# Nanobody variants against I-Kappa-B like protein N1

Target, I-Kappa-B like protein N1: MEFSVRTIINNKVYINGENLLHAMCRHGNSLALSIIAQSINKNYQYLLNEYNREGRKCIHIAAVMHKGQVATELIIILLNFGADVNGRVLCTGDTVLHIAVYLKDYYLAEWLCRRSGININARNICRTHTISNSTEEKR

Starting nanobody (VHH), numbered sequentially along the chain: QVQLQESGGGLVQAGGSLRLSCAASGSTFGIDLMGWYRQAPGKQRELVAVIFNERTGYADSVKGRFTISRDNAKNTVYLQMDSLRPEDTAVYYCNALDFSEGLTEYWGQGTQVTVSS

The predicted pose of the binder on its target:
């Protein structure tokens, strides 16, 4: 069990600098993600915090690639494995809540607002740099 | 590349059993996760069961009735379907994920399962 997962993690470079958890979130198979998360030990929780080449953690991929209940199913599995619901995209500072709002995924946004520890007041870098330009940065 | 061939489908009465097989052939090194999906007429394809090494997972609708297993020496996955119901009627597809060169997904051609009441 751990042998196969460890081999995949240690020996493979996925497209766009993605690790196993990025790839599984992109694929969107929540049952498979759940089994993989249960199969890897807690020493592999660092995968939750690695960035792909776009500066995204696996939790961000779940919100970008999927909507509604599919996204929430993936995200709850990641949260139970130890993901930070307030984790930020490297270059922009976006949380999954920013992503849900930008993509107009209001089911996901409402669900995220009910998560323990959610920071609904988080500011991303683009909003800080663009406060004086109000036309494209308003919600 | 990888070819998946399903077999074992057919017509069965409610309460009966079938065993599906999916043989993987070709460049099968790196196949880590295999599973079964099904698609009933007019519905979207849905995940039924998945196996990763020795761990298994099932859709709620089949839990307790279906069993997935794998013979790694033969690169074959099985789906034992017991206590079949008319709502299990669908085309069943084998699926495999190959992690050896990035994430690559393979599908079989499907096998029909029909459960009559």
């Amino acid at each position: 069990m751990e042998f196969s997962v460890r081999t995949i993690i240690n020996n493979k470079v996925y497209i766009n600098g993605e690790n196993l958890l990025h790839a599984m979130c992109r694929h969107g198979n929540s049952l498979a993600l759940s089994i993989i998360a249960q199969s890897i030990n807690k020493n592999y929780q660092y995968l939750l915090n690695e960035y792909n080449r776009e500066g995204r953690k696996c939790i961000h991929i779940a919100a970008v690639m999927h909507k509604g209940q599919v996204a929430t199913e993936l995200i709850i599995i990641l949260l139970n494995f130890g993901a930070d619901v307030n984790g930020r995209v490297l270059c922009t500072g976006d949380t999954v809540l920013h992503i849900a709002v930008y993509l107009k995924d209001y089911y996901l946004a409402e669900w995220l607002c009910r998560r323990s520890g959610i920071n609904i007041n988080a500011r991303n870098i683009c909003r800080t740099h663009t406060i004086s330009n109000s036309t494209e940065e308003k919600r | 590349q990888v070819q998946l061939q399903e077999s074992g489908g057919g017509l069965v009465q409610a309460g009966g059993s079938l065993r599906l097989s999916c043989a993987a052939s070709g460049s099968t090194f790196g196949i880590d996760l295999m599973g079964w999906y099904r698609q009933a007429p007019g519905k979207q394809r849905e995940l039924v069961a998945v196996i990763f090494n020795e761990r298994t997972g099932y859709a709620d609708s089949v839990k307790g009735r279906f069993t997935i297993s794998r013979d790694n020496a033969k690169n074959t996955v099985y789906l034992q379907m017991d206590s079949l119901r008319p709502e299990d009627t669908a085309v069943y597809y084998c699926n495999a994920l190959d992690f050896s060169e990035g994430l690559t997904e393979y599908w079989g051609q499907g096998t029909q399962v029909t459960v009559s009441s």

All structures and outcomes here come from computation, not from measurement.

## 1. G30M/L97N/L103I

Binder G30, in CDR1, has no steady target contact. In CDR3, L97 rests against target M24 and H27, and L103 against target A23 and H27. Weaker binding is computed for G30M/L97N/L103I, and the starting sequence remains the working design. The variant cannot be placed reliably on the target. Altering both leucines may disturb a nonpolar contact around target H27, but the substitutions cannot be judged separately.

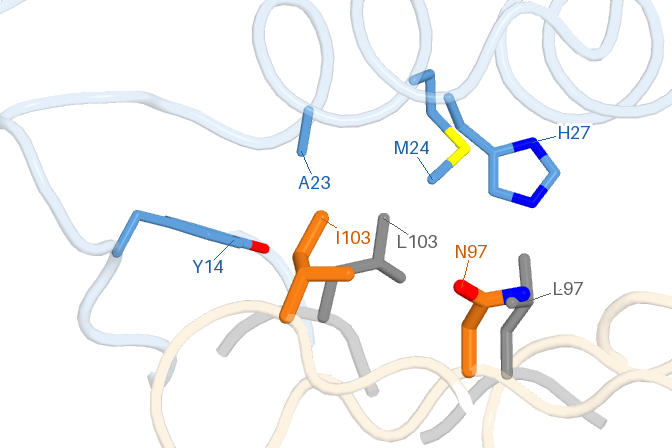
L103I and L97N near target A23, M24 and H27, with old side chains gray, new ones orange and target residues blue. Here and below, any dashes link polar atoms that lie close in one sampled model; a bond that most other predictions lack is treated as absent in the text.

## 2. F99L

Binder F99, in CDR3, lies against the hydrophobic target residues I8, L20 and M24. The F99L variant is predicted to be better able to bind the target and becomes the working design. L99 keeps the I8 contact, and its backbone hydrogen-bonds to target Y14. Binder L33 now reaches target A32, and binder L103 reaches M24. In this sequence, the smaller side chain may let the loops settle differently, offsetting the packing it gives up.

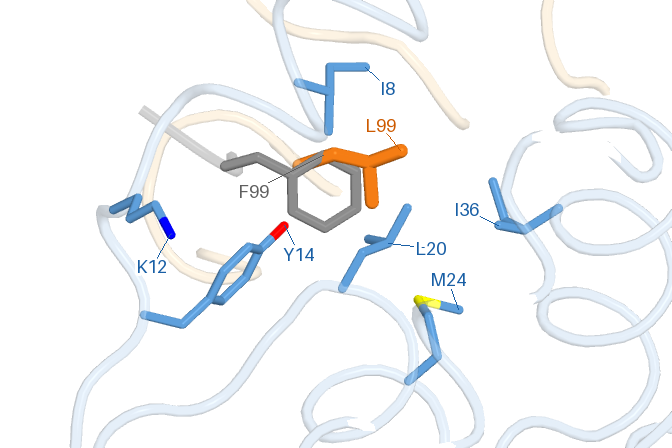
F99L with target I8, Y14, L20 and M24.

## 3. D32S/F52M/A59L

Binder D32 grazes target S4 and I8, and A59 grazes target L31. Binder F52, in CDR2, packs against target V5, I35, I36 and S39. With D32S/F52M/A59L present, the binder's hold is expected to stay about the same, and the working design is unchanged. S32 meets target F3, M52 retains V5, I35 and I36, and L59 remains marginal. Flexible, nonpolar methionine plausibly stands in for the ring, although opposing effects could also cancel.

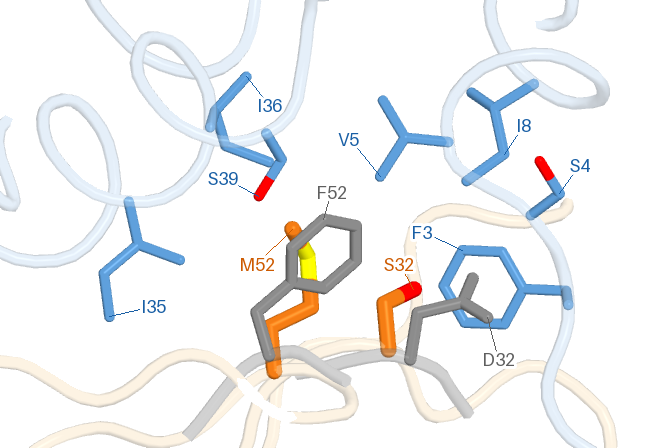
F52M and D32S with target F3, V5, I35 and I36.

## 4. L33N/S100K/G102P

Binder L33, in CDR1, contacts target A32 and I36. In CDR3, S100 only brushes target N11 and V13, and G102 brushes V13 and Y14. Much weaker binding is computed for L33N/S100K/G102P, which is set aside. No dependable pose emerges. Asparagine would bring a polar amide to a nonpolar surface, while proline could restrict CDR3 and lysine adds charge; any of these might contribute.

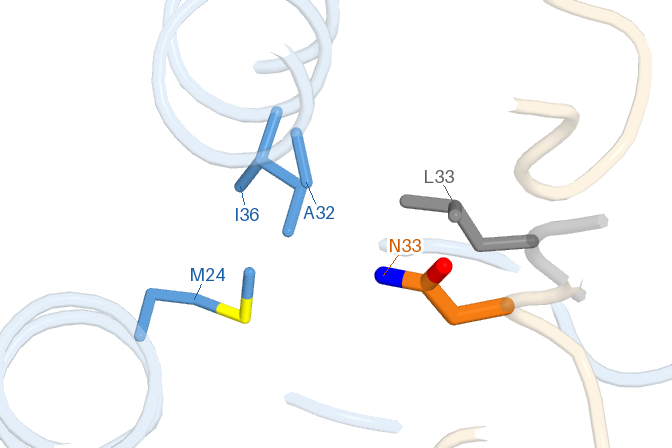
L33N with target M24, A32 and I36.

## 5. L33Y/F52S/N53V

Binder L33 and F52 share target I36, with L33 also covering A32 and F52 covering V5, I35 and S39. Binder N53 lies against target M1. The L33Y/F52S/N53V variant is predicted to be far less able to bind and is not kept. Its placement is uncertain. Serine removes most of a large hydrophobic side chain while tyrosine adds bulk nearby, which together may spoil the fit around target I36.

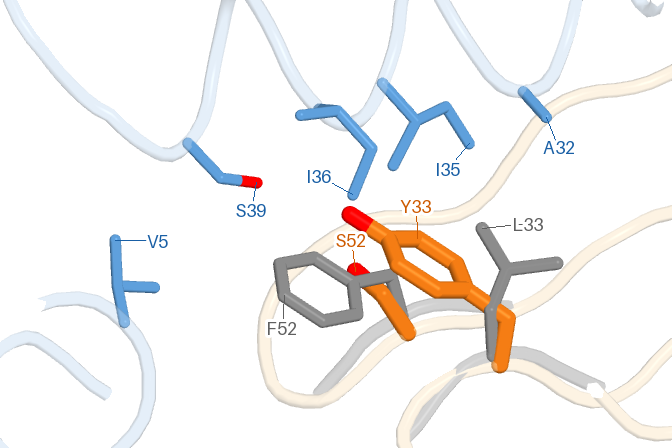
L33Y and F52S, laid onto the working design's pose, with target V5, A32, I35 and I36.

## 6. F52I/L99Y/G102I

Binder F52 sits on target V5, I35, I36 and S39. Binder L99 touches target I8 and bonds to Y14 through its backbone, while G102 skims target V13 and Y14. With F52I/L99Y/G102I, the hold is expected to loosen greatly, so the working design stands. The model finds no convincing pose. Both isoleucines branch close to the backbone and tyrosine adds a hydroxyl near nonpolar residues, so shape or polarity could be responsible.

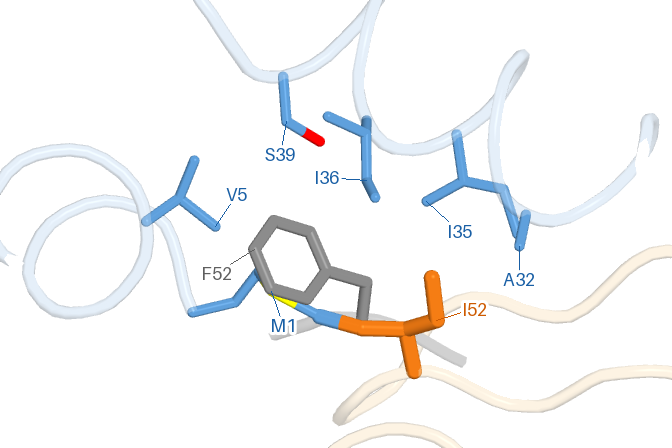
F52I with target V5, I35, I36 and S39.

## 7. F52W/L97H

Binder F52 occupies the target surface formed by V5, I35, I36 and S39, whereas L97 now makes only slight contact with target H27. The computed result for F52W/L97H is much weaker binding, and the pair is dropped. The complex is too uncertain to assign contacts. Tryptophan may be too large for its site, or the more polar histidine may suit CDR3 poorly.

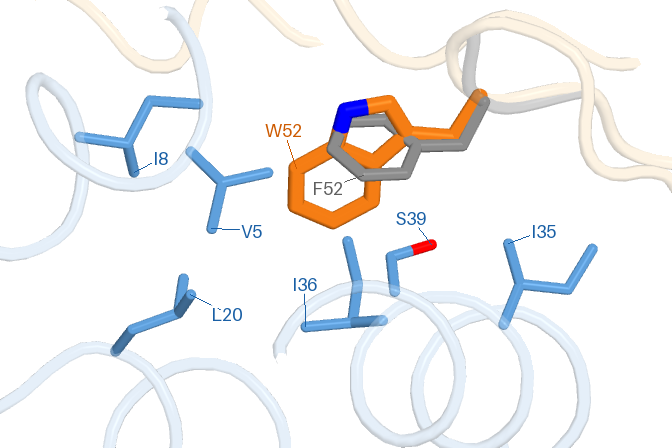
F52W, laid onto the working design's pose, with target V5, I8, I35 and I36.

## 8. R55L

Binder R55, in CDR2, runs along target I35, Q38 and S39 and hydrogen-bonds to Q38. The R55L variant is predicted to be less able to bind and is not adopted. Leucine keeps the packing and adds target M1, but its side chain cannot form a hydrogen bond. Leaving Q38 without a polar partner probably costs more than the added contact returns.

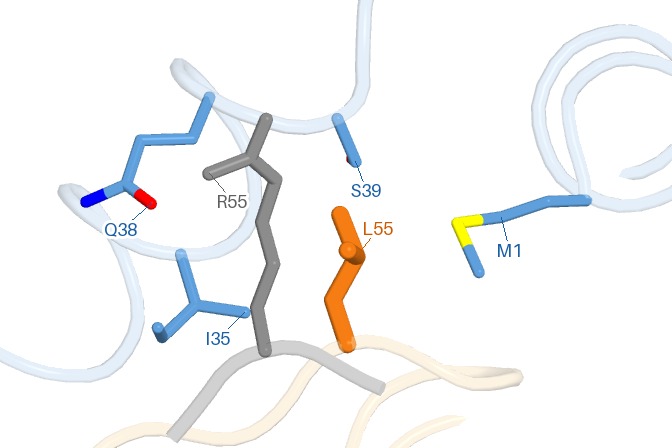
R55L with target M1, I35, Q38 and S39.

## 9. G57R

Binder G57, in CDR2, has only glancing contact with target L31 and I35. With G57R present, the hold is expected to loosen, and the working design keeps its glycine. R57 packs against L31 and I35 and hydrogen-bonds to target S34. Binder N53 gains contact with target E2, while binder R55 loses its packing on Q38. The nearby arginines may compete for room, but the mostly favorable-looking contacts do not clearly explain the result.

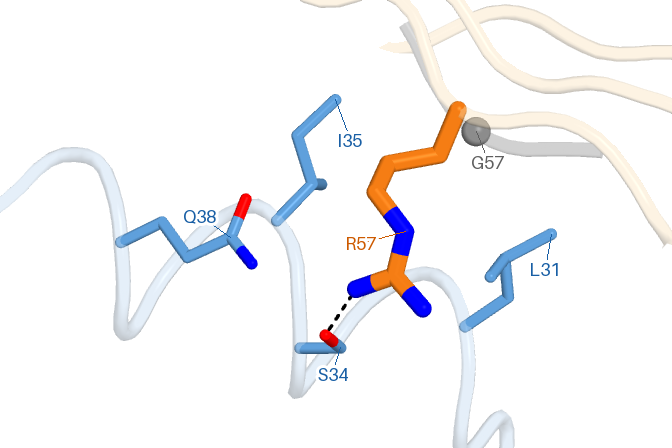
G57R with target L31, S34, I35 and Q38.

## 10. L33V/R55Y/T56W

Binder L33 rests on target A32 and I36. Binder R55 contacts target I35, Q38 and S39, with a hydrogen bond to Q38, and T56 grazes I35. Much weaker binding is computed for L33V/R55Y/T56W, and it is discarded. No reliable arrangement of the complex is found. Valine shortens the reach of position 33, and adjacent aromatic rings may crowd CDR2, but their effects are not separated.

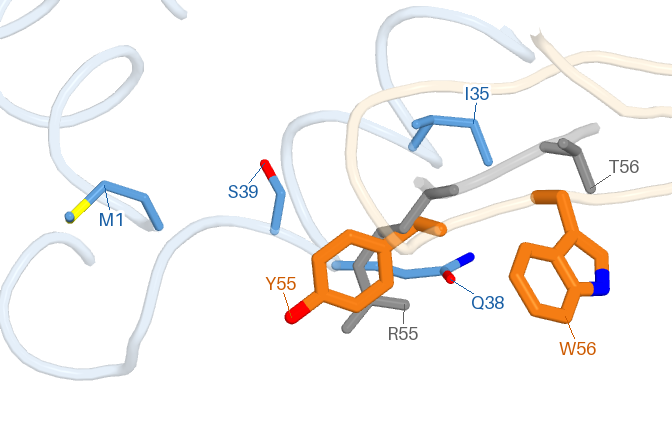
R55Y and T56W with target I35, Q38 and S39.

## 11. L97N

Binder L97 lies at the margin of target H27. The L97N variant is predicted to be less able to bind, so leucine stays. The pose becomes uncertain with this substitution alone, which suggests that it also contributed in variant 1. So light a contact hardly explains the effect; leucine may help support CDR3 in a way that polar asparagine cannot.

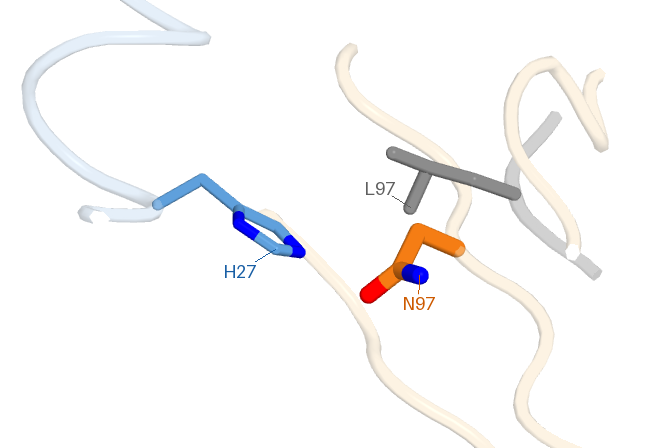
L97N with target H27.

## 12. D32N/L97V/L99H

Binder D32 lightly touches target S4 and I8, and L97 lightly touches H27. Binder L99 packs against target I8, with a backbone hydrogen bond to Y14. With D32N/L97V/L99H, the hold is expected to loosen sharply, and the working design is retained. There is no trustworthy pose to inspect. A polar histidine beside target I8 and a shorter residue at binder position 97 are both plausible liabilities.

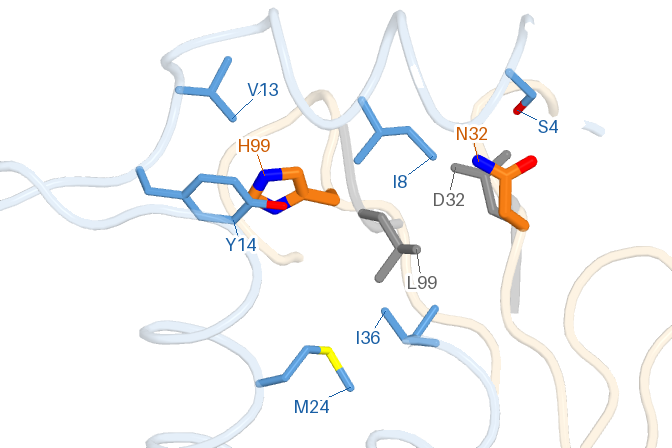
L99H and D32N, laid onto the working design's pose, with target S4, I8 and Y14.

## 13. G57R/E105D

Binder G57 skims target L31 and I35, while E105, in CDR3, hydrogen-bonds to target H27. Tighter binding is computed for G57R/E105D, which becomes the working design, with F99L carried along. R57 packs against L31 and I35 and hydrogen-bonds to both target S34 and Q38. D105 keeps the bond to H27 and also packs against it, while binder F52 loses target S39.

Only E105D distinguishes this design from variant 9, so it accounts for the difference when R57 is present. The shorter acid may draw H27 closer and favor a pose that suits the arginine.

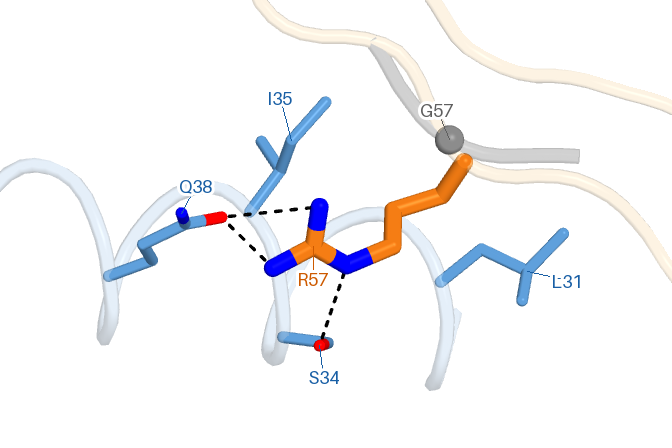
G57R with target L31, S34, I35 and Q38.

## 14. D32L/F52L/R55E

Binder D32 now lacks steady target contact. Binder F52 covers target V5, I35 and I36, and R55 packs against I35 and Q38 and hydrogen-bonds to S39. The D32L/F52L/R55E variant is predicted to be better able to bind, and all three substitutions enter the working design.

L32 has no steady contact either, and L52 and E55 keep only target I35. Binder I31, however, gains target S4 and I8, and R57 adds packing on S34. Glutamate might relieve repulsion with R57, which has already taken up the bond to Q38, but the contacts do not establish which substitution helps.

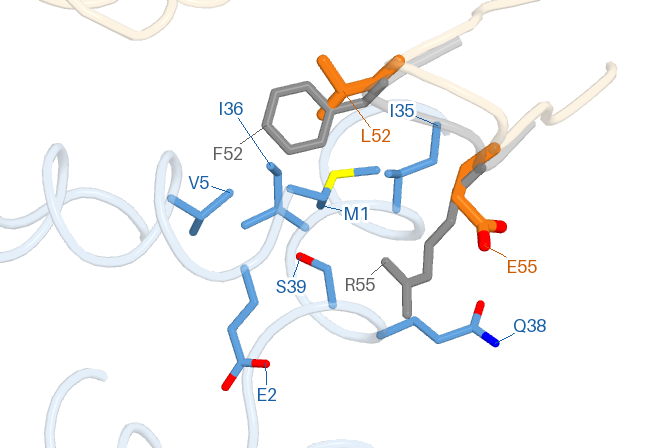
F52L and R55E with target V5, I35, I36, Q38 and S39.

## 15. L52F/E54S/L99F

Binder L52 contacts only target I35, L99 contacts only target I8, and E54 has no steady partner. With L52F/E54S/L99F, the hold is expected to tighten, and this variant becomes the working design.

F52 spans target I8, I35 and I36, and F99 spans I8, L20, M24 and I36. S54 has no steady contact, and binder I31 loses target S4. The restored rings plausibly fill the hydrophobic surface together, though neither is isolated from E54S. Since leucine was favored at position 99 in variant 2, the preference there seems to depend on the surrounding sequence.

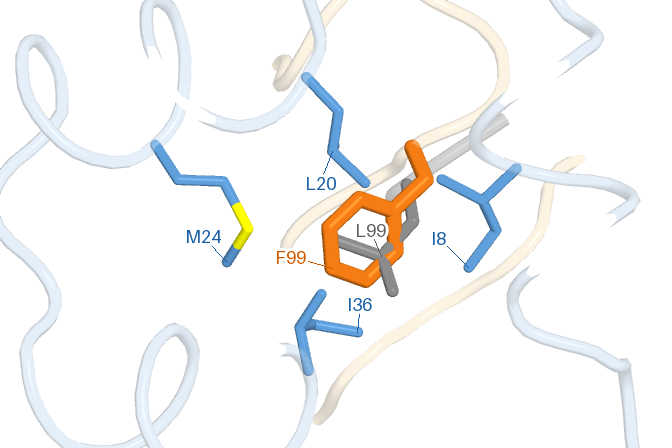
L99F with target I8, L20, M24 and I36.

## 16. Y58V/L97Y/G102D

Binder Y58 brushes target L31, L97 packs against H27, and G102 brushes V13 and Y14. Much weaker binding is computed for Y58V/L97Y/G102D, leaving the working design as it is.

V58 has no steady contact, Y97 keeps H27 and hydrogen-bonds to target N29, and D102 meets target I15. Binder V50 gains target I35 and F52 gains V5, but R57 loses packing on L31 and S34, and D105 loses packing on H27. The new contacts may come at the expense of better-fitting ones.

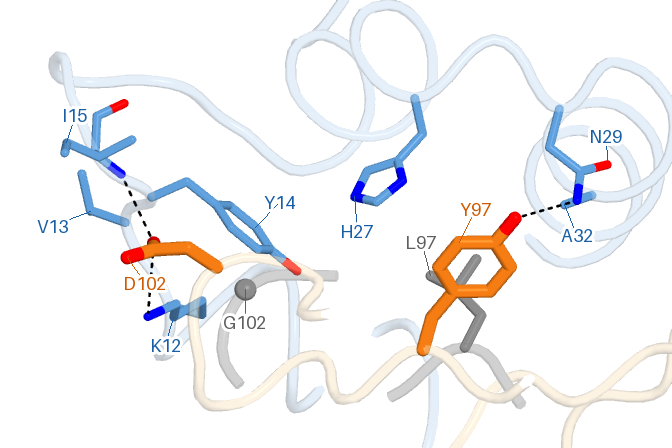
L97Y and G102D with target Y14, I15, H27 and N29.

## 17. T56I

Binder T56, in CDR2, makes only faint contact with target I35. The T56I variant is predicted to be far less able to bind and is not kept. I56 has no steady target contact, binder V50 gains target I35, and R57 loses packing on S34. These small shifts do not explain so large an effect; threonine may help shape the loop that presents R57.

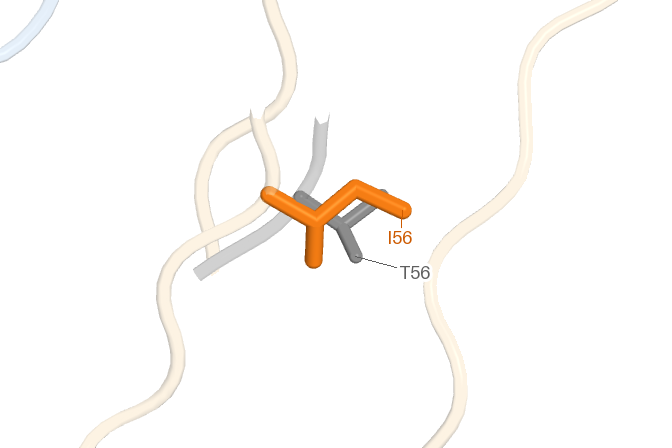
T56I, with the working design laid onto the variant's pose and no target residue close enough to draw.

## The best design and what the target favors

Variant 15 is the best overall, with a confidently modelled interface and predicted binding far stronger than that of the start. Its net substitutions are D32L/E54S/R55E/G57R/E105D.

Final sequence: QVQLQESGGGLVQAGGSLRLSCAASGSTFGILLMGWYRQAPGKQRELVAVIFNSETRYADSVKGRFTISRDNAKNTVYLQMDSLRPEDTAVYYCNALDFSEGLTDYWGQGTQVTVSS

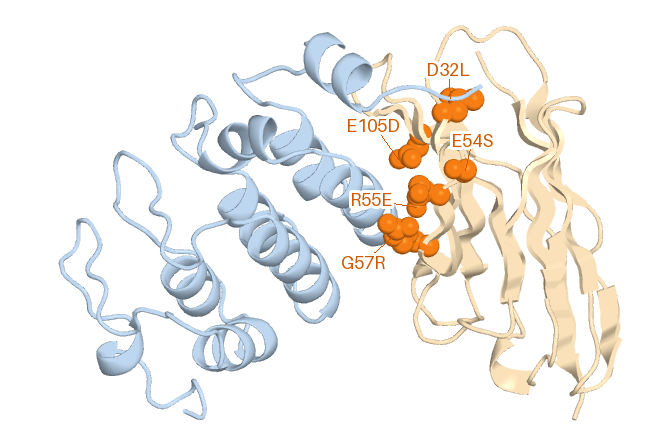
The whole final complex, with the target pale blue, the binder pale orange and side chains that differ from the start as orange spheres.

The predictions favor nonpolar coverage of the target's helical surface. Binder F52 and F99 together cover target I8, L20, M24, I35 and I36, although methionine at 52 and leucine at either position serve in some backgrounds. Around them, aliphatic side chains pair binder I31 with target I8, L33 with A32, L47 and V50 with L31, L97 with H27, and L103 with A23 and M24.

At the polar edges, the predictions favor a short acid at binder 105 for target H27, together with arginine at 57 for target S34 and Q38. That arginine is unfavorable without the change at 105, and glutamate at 55 is supported only in combination.

The clearest substitutions to avoid are T56I, L97N and, where R55 supplies the bond to Q38, R55L. Every variant replacing L33, L97 or G102, or carrying serine, isoleucine or tryptophan at 52 or tyrosine or histidine at 99, is also predicted to bind more weakly, though nearly all include other changes. Added contacts alone are a poor guide, as several variants gain them while losing predicted affinity.